Engineer: A phenylalanine on a strand, with several tyrosines nearby, marks this site on the DUF4365 domain-containing protein from Henunavirus.

The target sequence, possibly a single domain, is: MSQVSTETPEQILGREPAALERQALGDNFIPFHRIGDYVEGNHETGNGEIDAIVLFKIPNQGYVWACRFKGGTDYYPQDYLKKVAKPV

The starting minibinder, 90 residues long, is: NKRLKEYIFFRKKFRKAFREVKDGEGDKEELIEIMAEVIPDREEAEKVYDEIIEETKDLNDKEIKKKLKELTKDIPYLSFMMNTRMILLQ

Backbone model:
Amino acid sequence: MSQVSTETPEQILGREPAALERQALGDNFIPFHRIGDYVEGNHETGNGEIDAIVLFKIPNQGYVWACRFKGGTDYYPQDYLKKVAKPV
Amino acid sequence: NKRLKEYIFFRKKFRKAFREVKDGEGDKEELIEIMAEVIPDREEAEKVYDEIIEETKDLNDKEIKKKLKELTKDIPYLSFMMNTRMILLQ
Repeated sequence: MSQVSTETPEQILGREPAALERQALGDNFIPFHRIGDYVEGNHETGNGEIDAIVLFKIPNQGYVWACRFKGGTDYYPQDYLKKVAKPV
Repeated sequence: NKRLKEYIFFRKKFRKAFREVKDGEGDKEELIEIMAEVIPDREEAEKVYDEIIEETKDLNDKEIKKKLKELTKDIPYLSFMMNTRMILLQ
């Protein structure tokens, strides 16, 4: 039972994971989104393509995957973002 | 909501602790512990501490704010520390 999924941690995050990110992925704490997904944010951020996914903590709570839009610098918890159809 | 309140409180703590360290009155360990509330790995929090202190050395308050925003591109966790408005927009 050594392989249940075809996605590696590196494929999921599009980079070499940090130790805690690798541990989280190994514990089946998987981002809902993927690099390249087109997502809806809100009226301030607009919509866009995800180009980075990083493990953050929320103060006095737990861990969250946070996503950055291509061309942006800021990260948003993944639950703020909804996958939507990419415009043609 | 509760997540929003947590980040507002966190940002106030970070700003106060960072300012105290820059003024020579703060505790390094206290600031690192605050940063570790959003940075999962403590060793990474220590690295970020070292980098932001060094990169903001000899800068005034306006220059520090600008520098930390520039560093956010390479240090993702600064997004949660510097720009509460973008974190809080839901």

How do they meet?

Analyst: Every complex here is modelled, and every binding outcome is a prediction from it, not a measurement. The binder's fifth helix lies against that phenylalanine, target F56, and against target Y75, while its first two helices meet target K57 through N60.

Engineer: The first round makes two replacements in the binder, R3Y and Y77E. In predicted binding, is that an improvement or a regression?

Analyst: An improvement, and it becomes the running best. In the binder's opening loop, R3 touches target I58 and Y80 and forms a salt bridge with D79. Y3 keeps those partners, now hydrogen-bonding to D79, and adds target Q61, V64 and P77, a partly nonpolar surface that plausibly suits a ring. In helix five, E77 retains target F56 but gives up V54 and L55. The binder also shifts, losing backbone bonds to target K57 while its N1 reaches target Y80. Neither replacement can take sole credit.

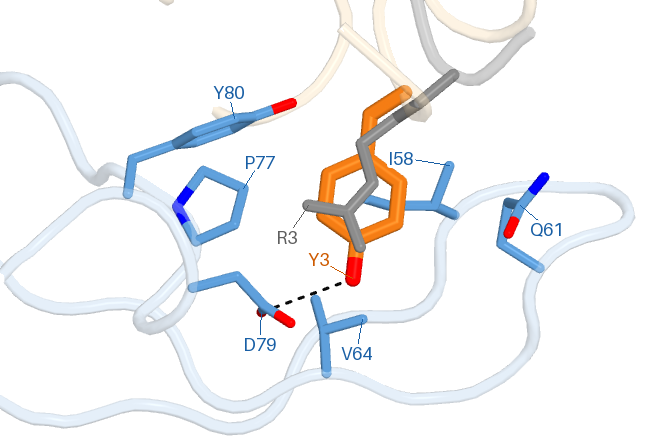
R3Y is shown with the old side chain gray, the new one orange, and target I58, Q61, V64, P77, D79 and Y80 blue. In every panel, a dashed line is a polar contact in that particular model; a bond that most other predictions lack is treated as absent in the text.

Engineer: In the model, do binder replacements N60S and T84M tighten or loosen the complex?

Analyst: They loosen it. Binder position 60, in a loop, has no lasting target contact either way. T84, in helix five, hydrogen-bonds to the backbone of target Y75 and rests against Y76. Methionine lacks the hydroxyl for that bond and meets target I58 instead, possibly a poor exchange.

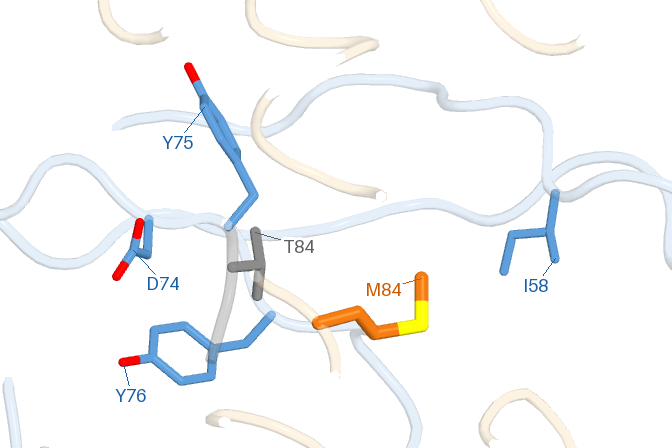
T84M is shown with target I58, D74, Y75 and Y76.

Engineer: Up, down, or flat: predicted binding after L31F?

Analyst: Flat, so it is not kept. Neither side chain at this helix-two position engages the target, which may explain the tolerance. Elsewhere, binder N83 takes over T84's bond to target Y75.

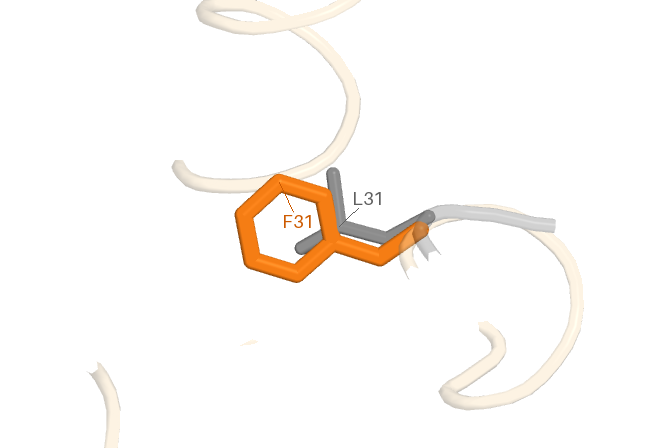
L31F is shown with no target residue near enough to draw.

Engineer: Is Y7F with L88F a predicted improvement or regression over the running best?

Analyst: Neither; it performs on par and is set aside. In helix one, F7 settles against target I58, which Y7 only grazes. In helix five, F88 trades a backbone bond to target N42 and contact with E44 for a broad patch including target T45, Y76, Y80 and L81. The contacts don't explain why that brings no gain.

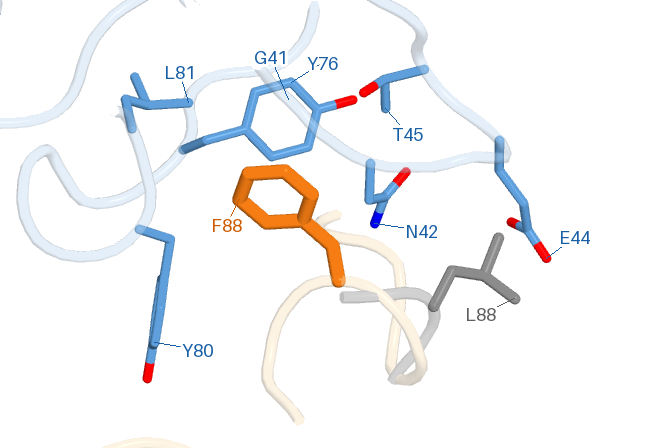
L88F is shown among target N42, E44, T45, Y76, Y80 and L81.

Engineer: Do F10L and L89Y tighten or loosen the modelled complex?

Analyst: They loosen it greatly, leaving no reliable placement for the binder. In the running best, F10 in helix one covers target P59, and L89 in helix five sits against target Y76 and Y80. Less coverage at the first or crowding at the second could be responsible.

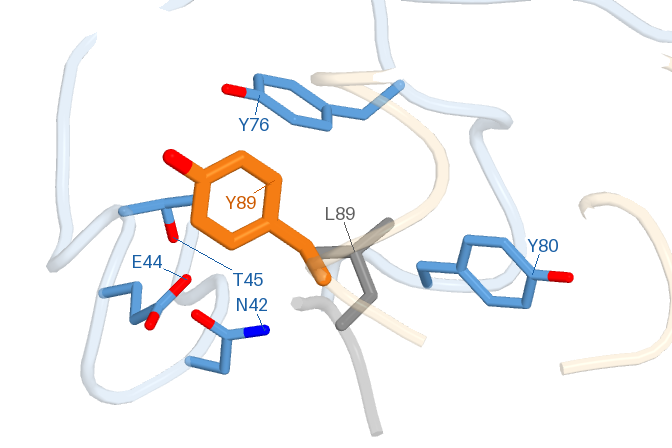
L89Y is shown with target N42, E44, T45, Y76 and Y80.

Engineer: Up, down, or flat: computed binding after T84M alone?

Analyst: Down. The bond to target Y75 and the contact with Y76 disappear, and methionine finds no stable partner. Binder M86 and I87 gain contacts while N1, Y3 and L89 lose some. In this setting, threonine's small polar side chain appears to fit the exposed target backbone better.

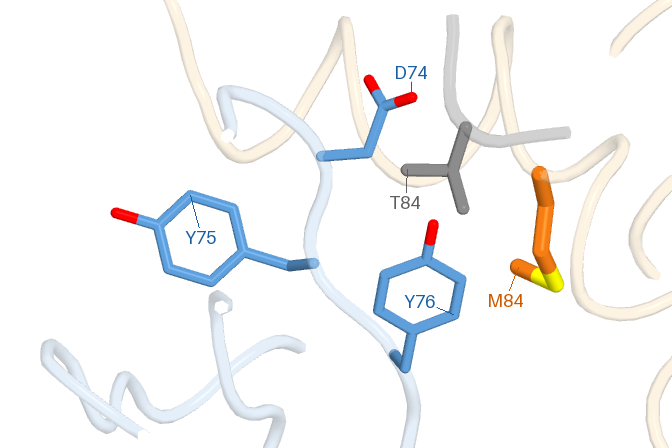
T84M is shown beside target D74, Y75 and Y76.

Engineer: Are D23N, A36L and T84M together a predicted improvement or regression?

Analyst: A large regression. Position 23 in helix one stays off the target, L36 in helix two only brushes target K57, and M84 again loses threonine's contacts. The contacts don't show why this fares worse than T84M alone.

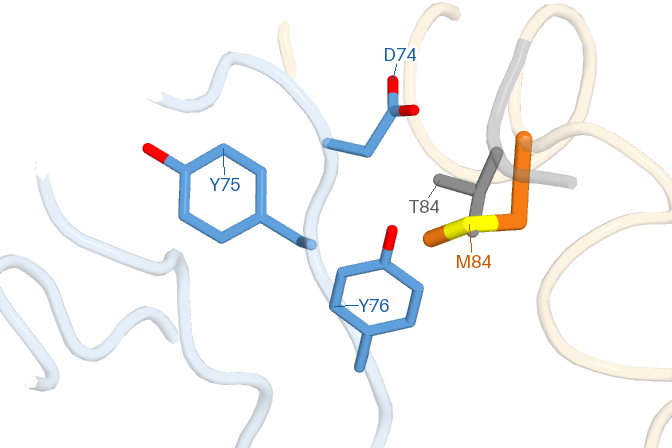
T84M in this combination is shown with target D74, Y75 and Y76.

Engineer: In the model, does E6W tighten or loosen the complex?

Analyst: It loosens it sharply, and no dependable arrangement emerges. E6, in helix one, lies along target I58, N60 and Q61 and hydrogen-bonds to that N60. Tryptophan is probably too bulky for this polar edge, and it cannot accept a hydrogen bond as glutamate does.

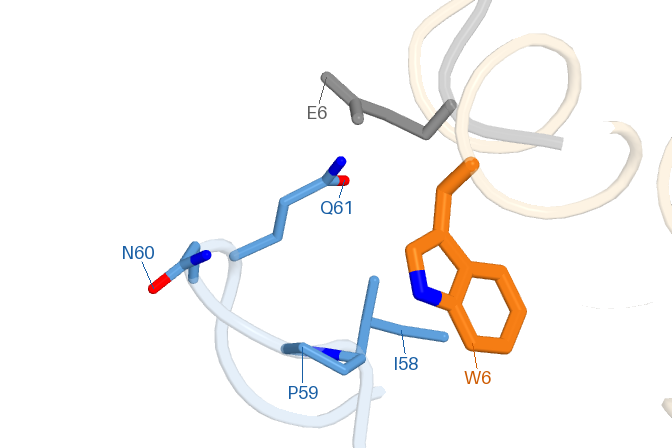
E6W is shown with target I58, P59, N60 and Q61.

Engineer: Up, down, or flat: expected binding after F80W?

Analyst: Far down, with the binder's position now uncertain. Binder F80, in helix five, nestles among target F56, I58, V64, A66, Y75 and P77. That hydrophobic pocket seems to lack room for a larger ring system.

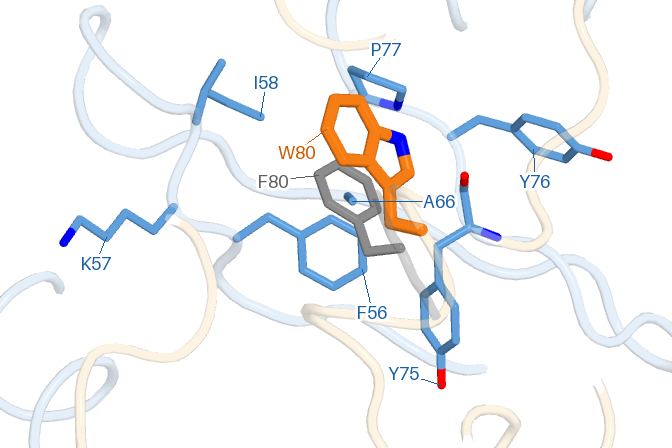
F80W is shown among target F56, I58, A66, Y75 and P77.

Engineer: Is the variant with N1G, Y3E and L89K a predicted improvement or regression?

Analyst: A severe regression, without a trustworthy complex. All three original residues touch target Y80. Glutamate at binder position 3 removes the ring and may repel target D79, while lysine puts a charge where leucine meets two target tyrosines. Their separate effects are unknown.

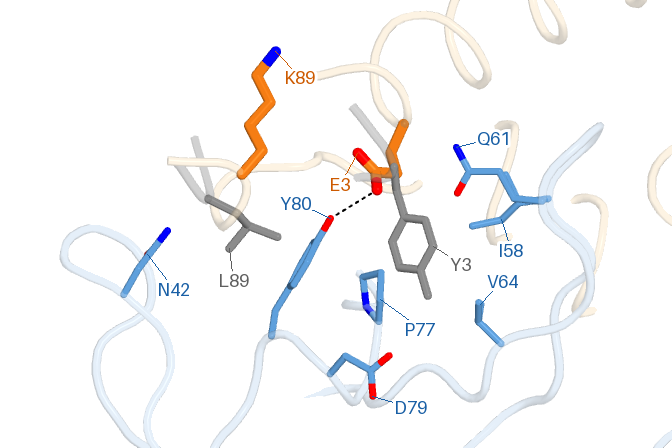
Y3E and L89K are shown with target N42, I58, V64, P77, D79 and Y80.

Engineer: Do Y3L and E77I tighten or loosen the computed complex?

Analyst: They loosen it badly, and the binder has no convincing position. Leucine lacks Y3's reach and its hydrogen bond to target D79. Isoleucine might seem a natural neighbour for target F56, which E77 touches, but making these positions greasier is apparently not enough.

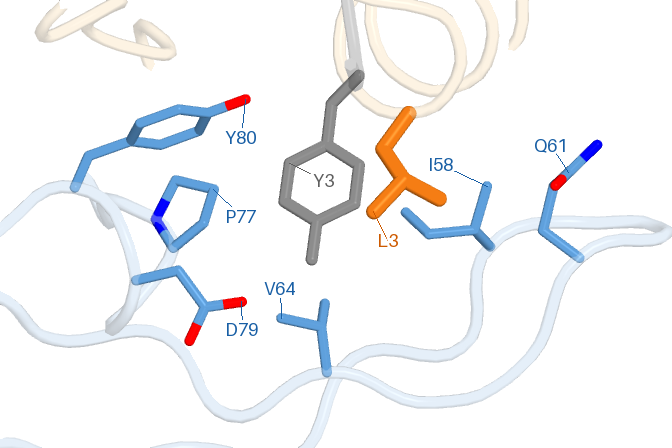
Y3L is shown with target I58, Q61, V64, P77, D79 and Y80.

Engineer: Up, down, or flat: predicted binding after E6G, L89D and Q90Y?

Analyst: Down. Glycine loses E6's bond to target N60, and charged D89 leaves the target Y76 and Y80 rings that leucine covers. At the binder's end, Y90 merely skims target H43, probably too little to compensate.

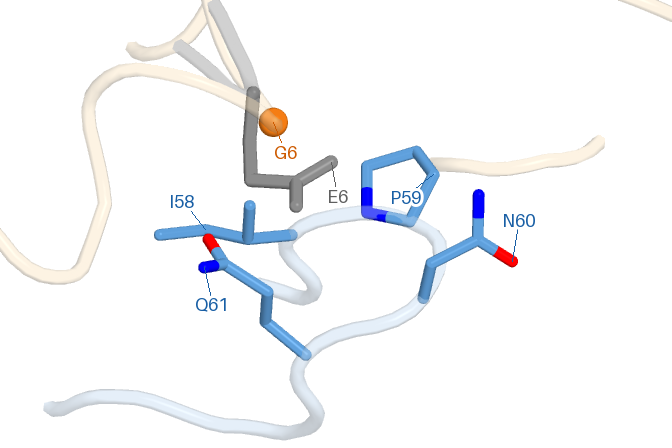
E6G is shown beside target I58, P59, N60 and Q61.

Engineer: In modelled binding, is F80V with L88Q an improvement or a regression?

Analyst: A large regression, with no reliable fit. Valine likely underfills the pocket around target F56 and Y75, suggesting, together with F80W, that size matters there. However, L88Q also alters a residue touching target N42 and E44 and may share the blame.

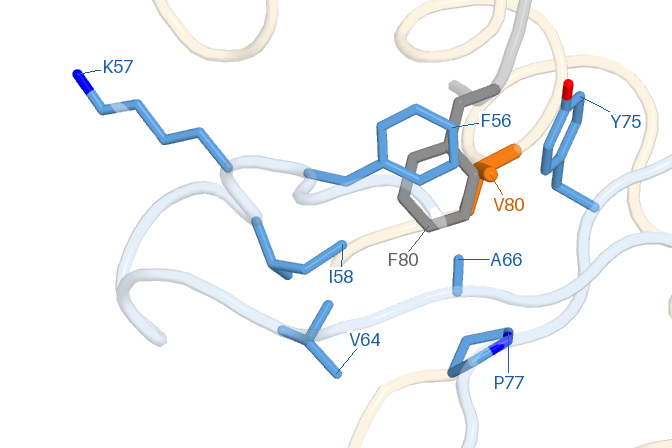
F80V is shown among target F56, I58, V64, A66, Y75 and P77.

Engineer: Do K2E and L89F tighten or loosen the modelled complex?

Analyst: Neither; predicted binding is about unchanged, and the running best stands. In the opening loop, E2 gives up lysine's salt bridge with target D79, so that pairing looks dispensable here. F89 loses target Y76 but stays against Y80, perhaps preserving enough nonpolar contact.

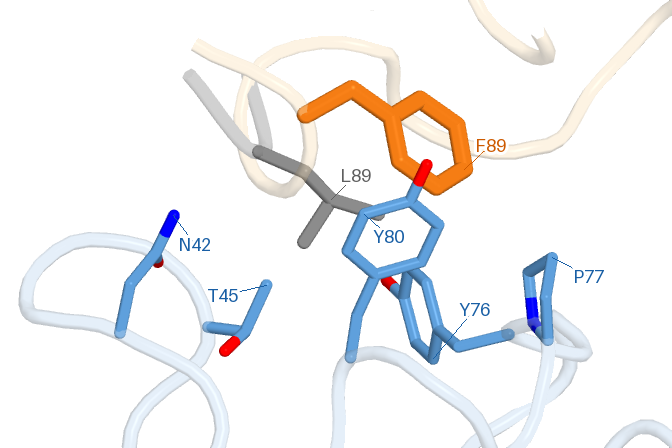
L89F is shown with target N42, T45, Y76, P77 and Y80.

Engineer: Up, down, or flat: computed binding after M81F?

Analyst: Steeply down, with no credible placement. M81, in helix five, lies against target I58 and P59. Its flexible chain presumably follows that surface in a way a rigid ring cannot.

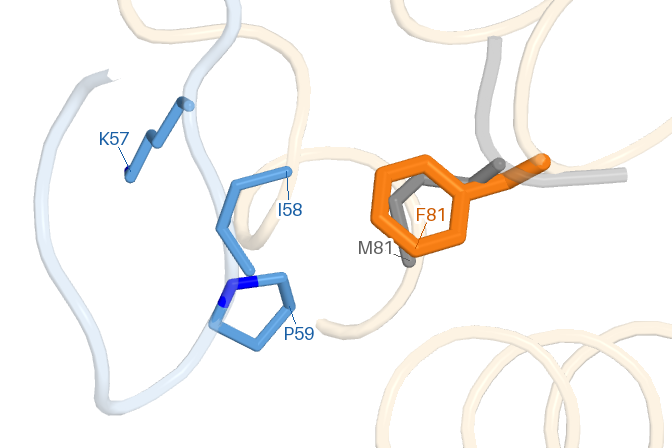
M81F is shown beside target K57, I58 and P59.

Engineer: Is Y3K a predicted improvement or regression?

Analyst: A large regression, and the bound arrangement becomes uncertain. Lysine could in principle pair with target D79, but it lacks the flat face that Y3 offers target I58, V64 and P77. This lone replacement suggests that the ring matters more than a complementary charge.

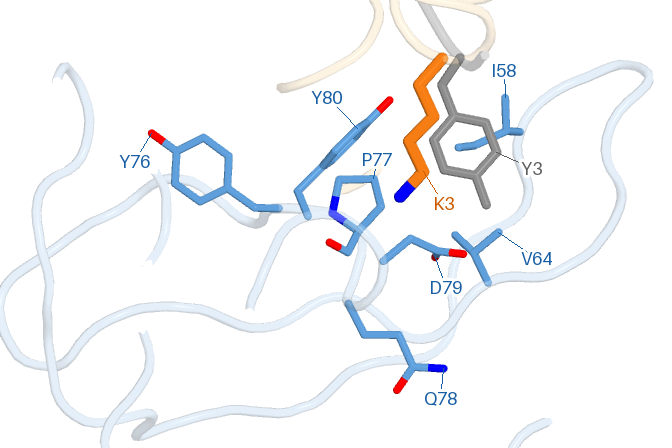
Y3K is laid onto the earlier design's pose, with target I58, V64, P77, D79 and Y80.

Engineer: In the model, do Y7F, T72I and T84M tighten or loosen the complex?

Analyst: They tighten it, and all three enter the running best. F7 rests on target I58, while position 72 in helix four stays off the target. M84 loses the bond to target Y75 but now lies against Y76 and P77, suitable partners for a nonpolar chain. Binder Y3 stops leaning on target D79. Since T84M alone is unfavorable, its companions may help seat it, though no single replacement can be credited.

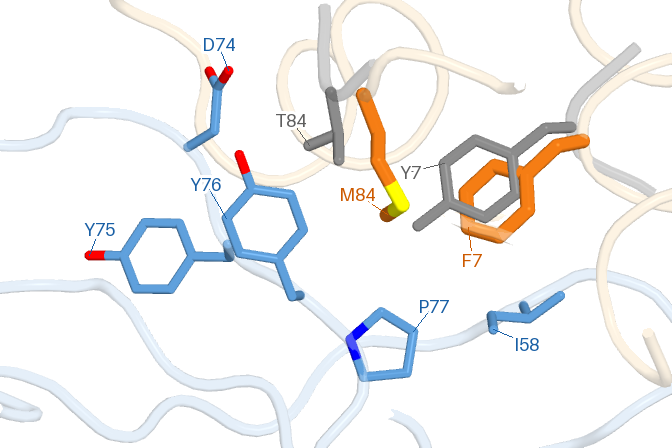
T84M and Y7F are shown with target I58, D74, Y75, Y76 and P77.

Engineer: Up, down, or flat: predicted binding after R85A?

Analyst: Up, and it is carried forward. R85, in helix five, only grazes target Y76, and alanine makes no lasting contact. Elsewhere, binder K2 gains a backbone bond to target Y80, Y3 leaves that tyrosine, and E6 switches its hydrogen bond from target N60 to Q61. Alanine may steady the helix or let it settle, but the contacts give no clear cause.

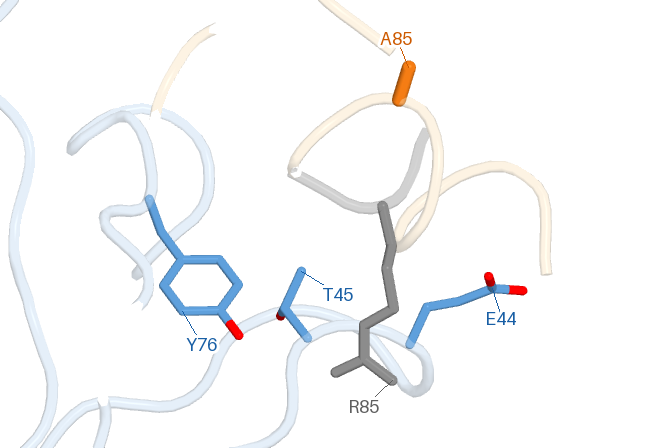
R85A is shown near target E44, T45 and Y76.

Engineer: Which design is best overall?

Analyst: The one carrying R3Y, Y7F, T72I, Y77E, T84M and R85A. It is predicted to bind far better than the start, with a confidently modelled interface.

Its sequence is: NKYLKEFIFFRKKFRKAFREVKDGEGDKEELIEIMAEVIPDREEAEKVYDEIIEETKDLNDKEIKKKLKELIKDIPELSFMMNMAMILLQ

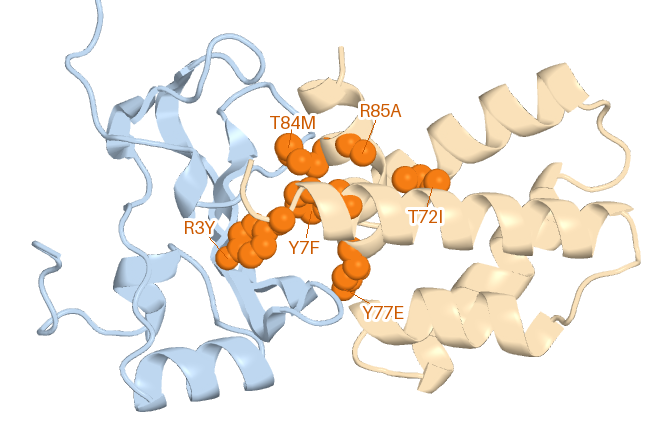
The whole final complex shows the target in pale blue, the binder in pale orange, and side chains that differ from the start as orange spheres.

Engineer: What does this target want from a binder?

Analyst: The predictions favor closely fitted nonpolar side chains from helix five: phenylalanine at binder position 80 in the pocket around target F56 and Y75, and flexible methionine at 81 over target I58 and P59. They also favor tyrosine at binder position 3, spanning target I58, Q61, V64 and P77, and glutamate at 6, hydrogen-bonding at the polar edge. Methionine at 84 is favored over threonine only in the company of F7 and I72, and small alanine suits 85. Binder I87 and L88 extend the interface to target Y76 and Y80.

The predictions argue against bulkier rings at binder positions 6, 80 and 81, and against losing the ring at 3. Less certainly, because those replacements come in combinations, they disfavor shrinking position 80 or putting a charge at 89.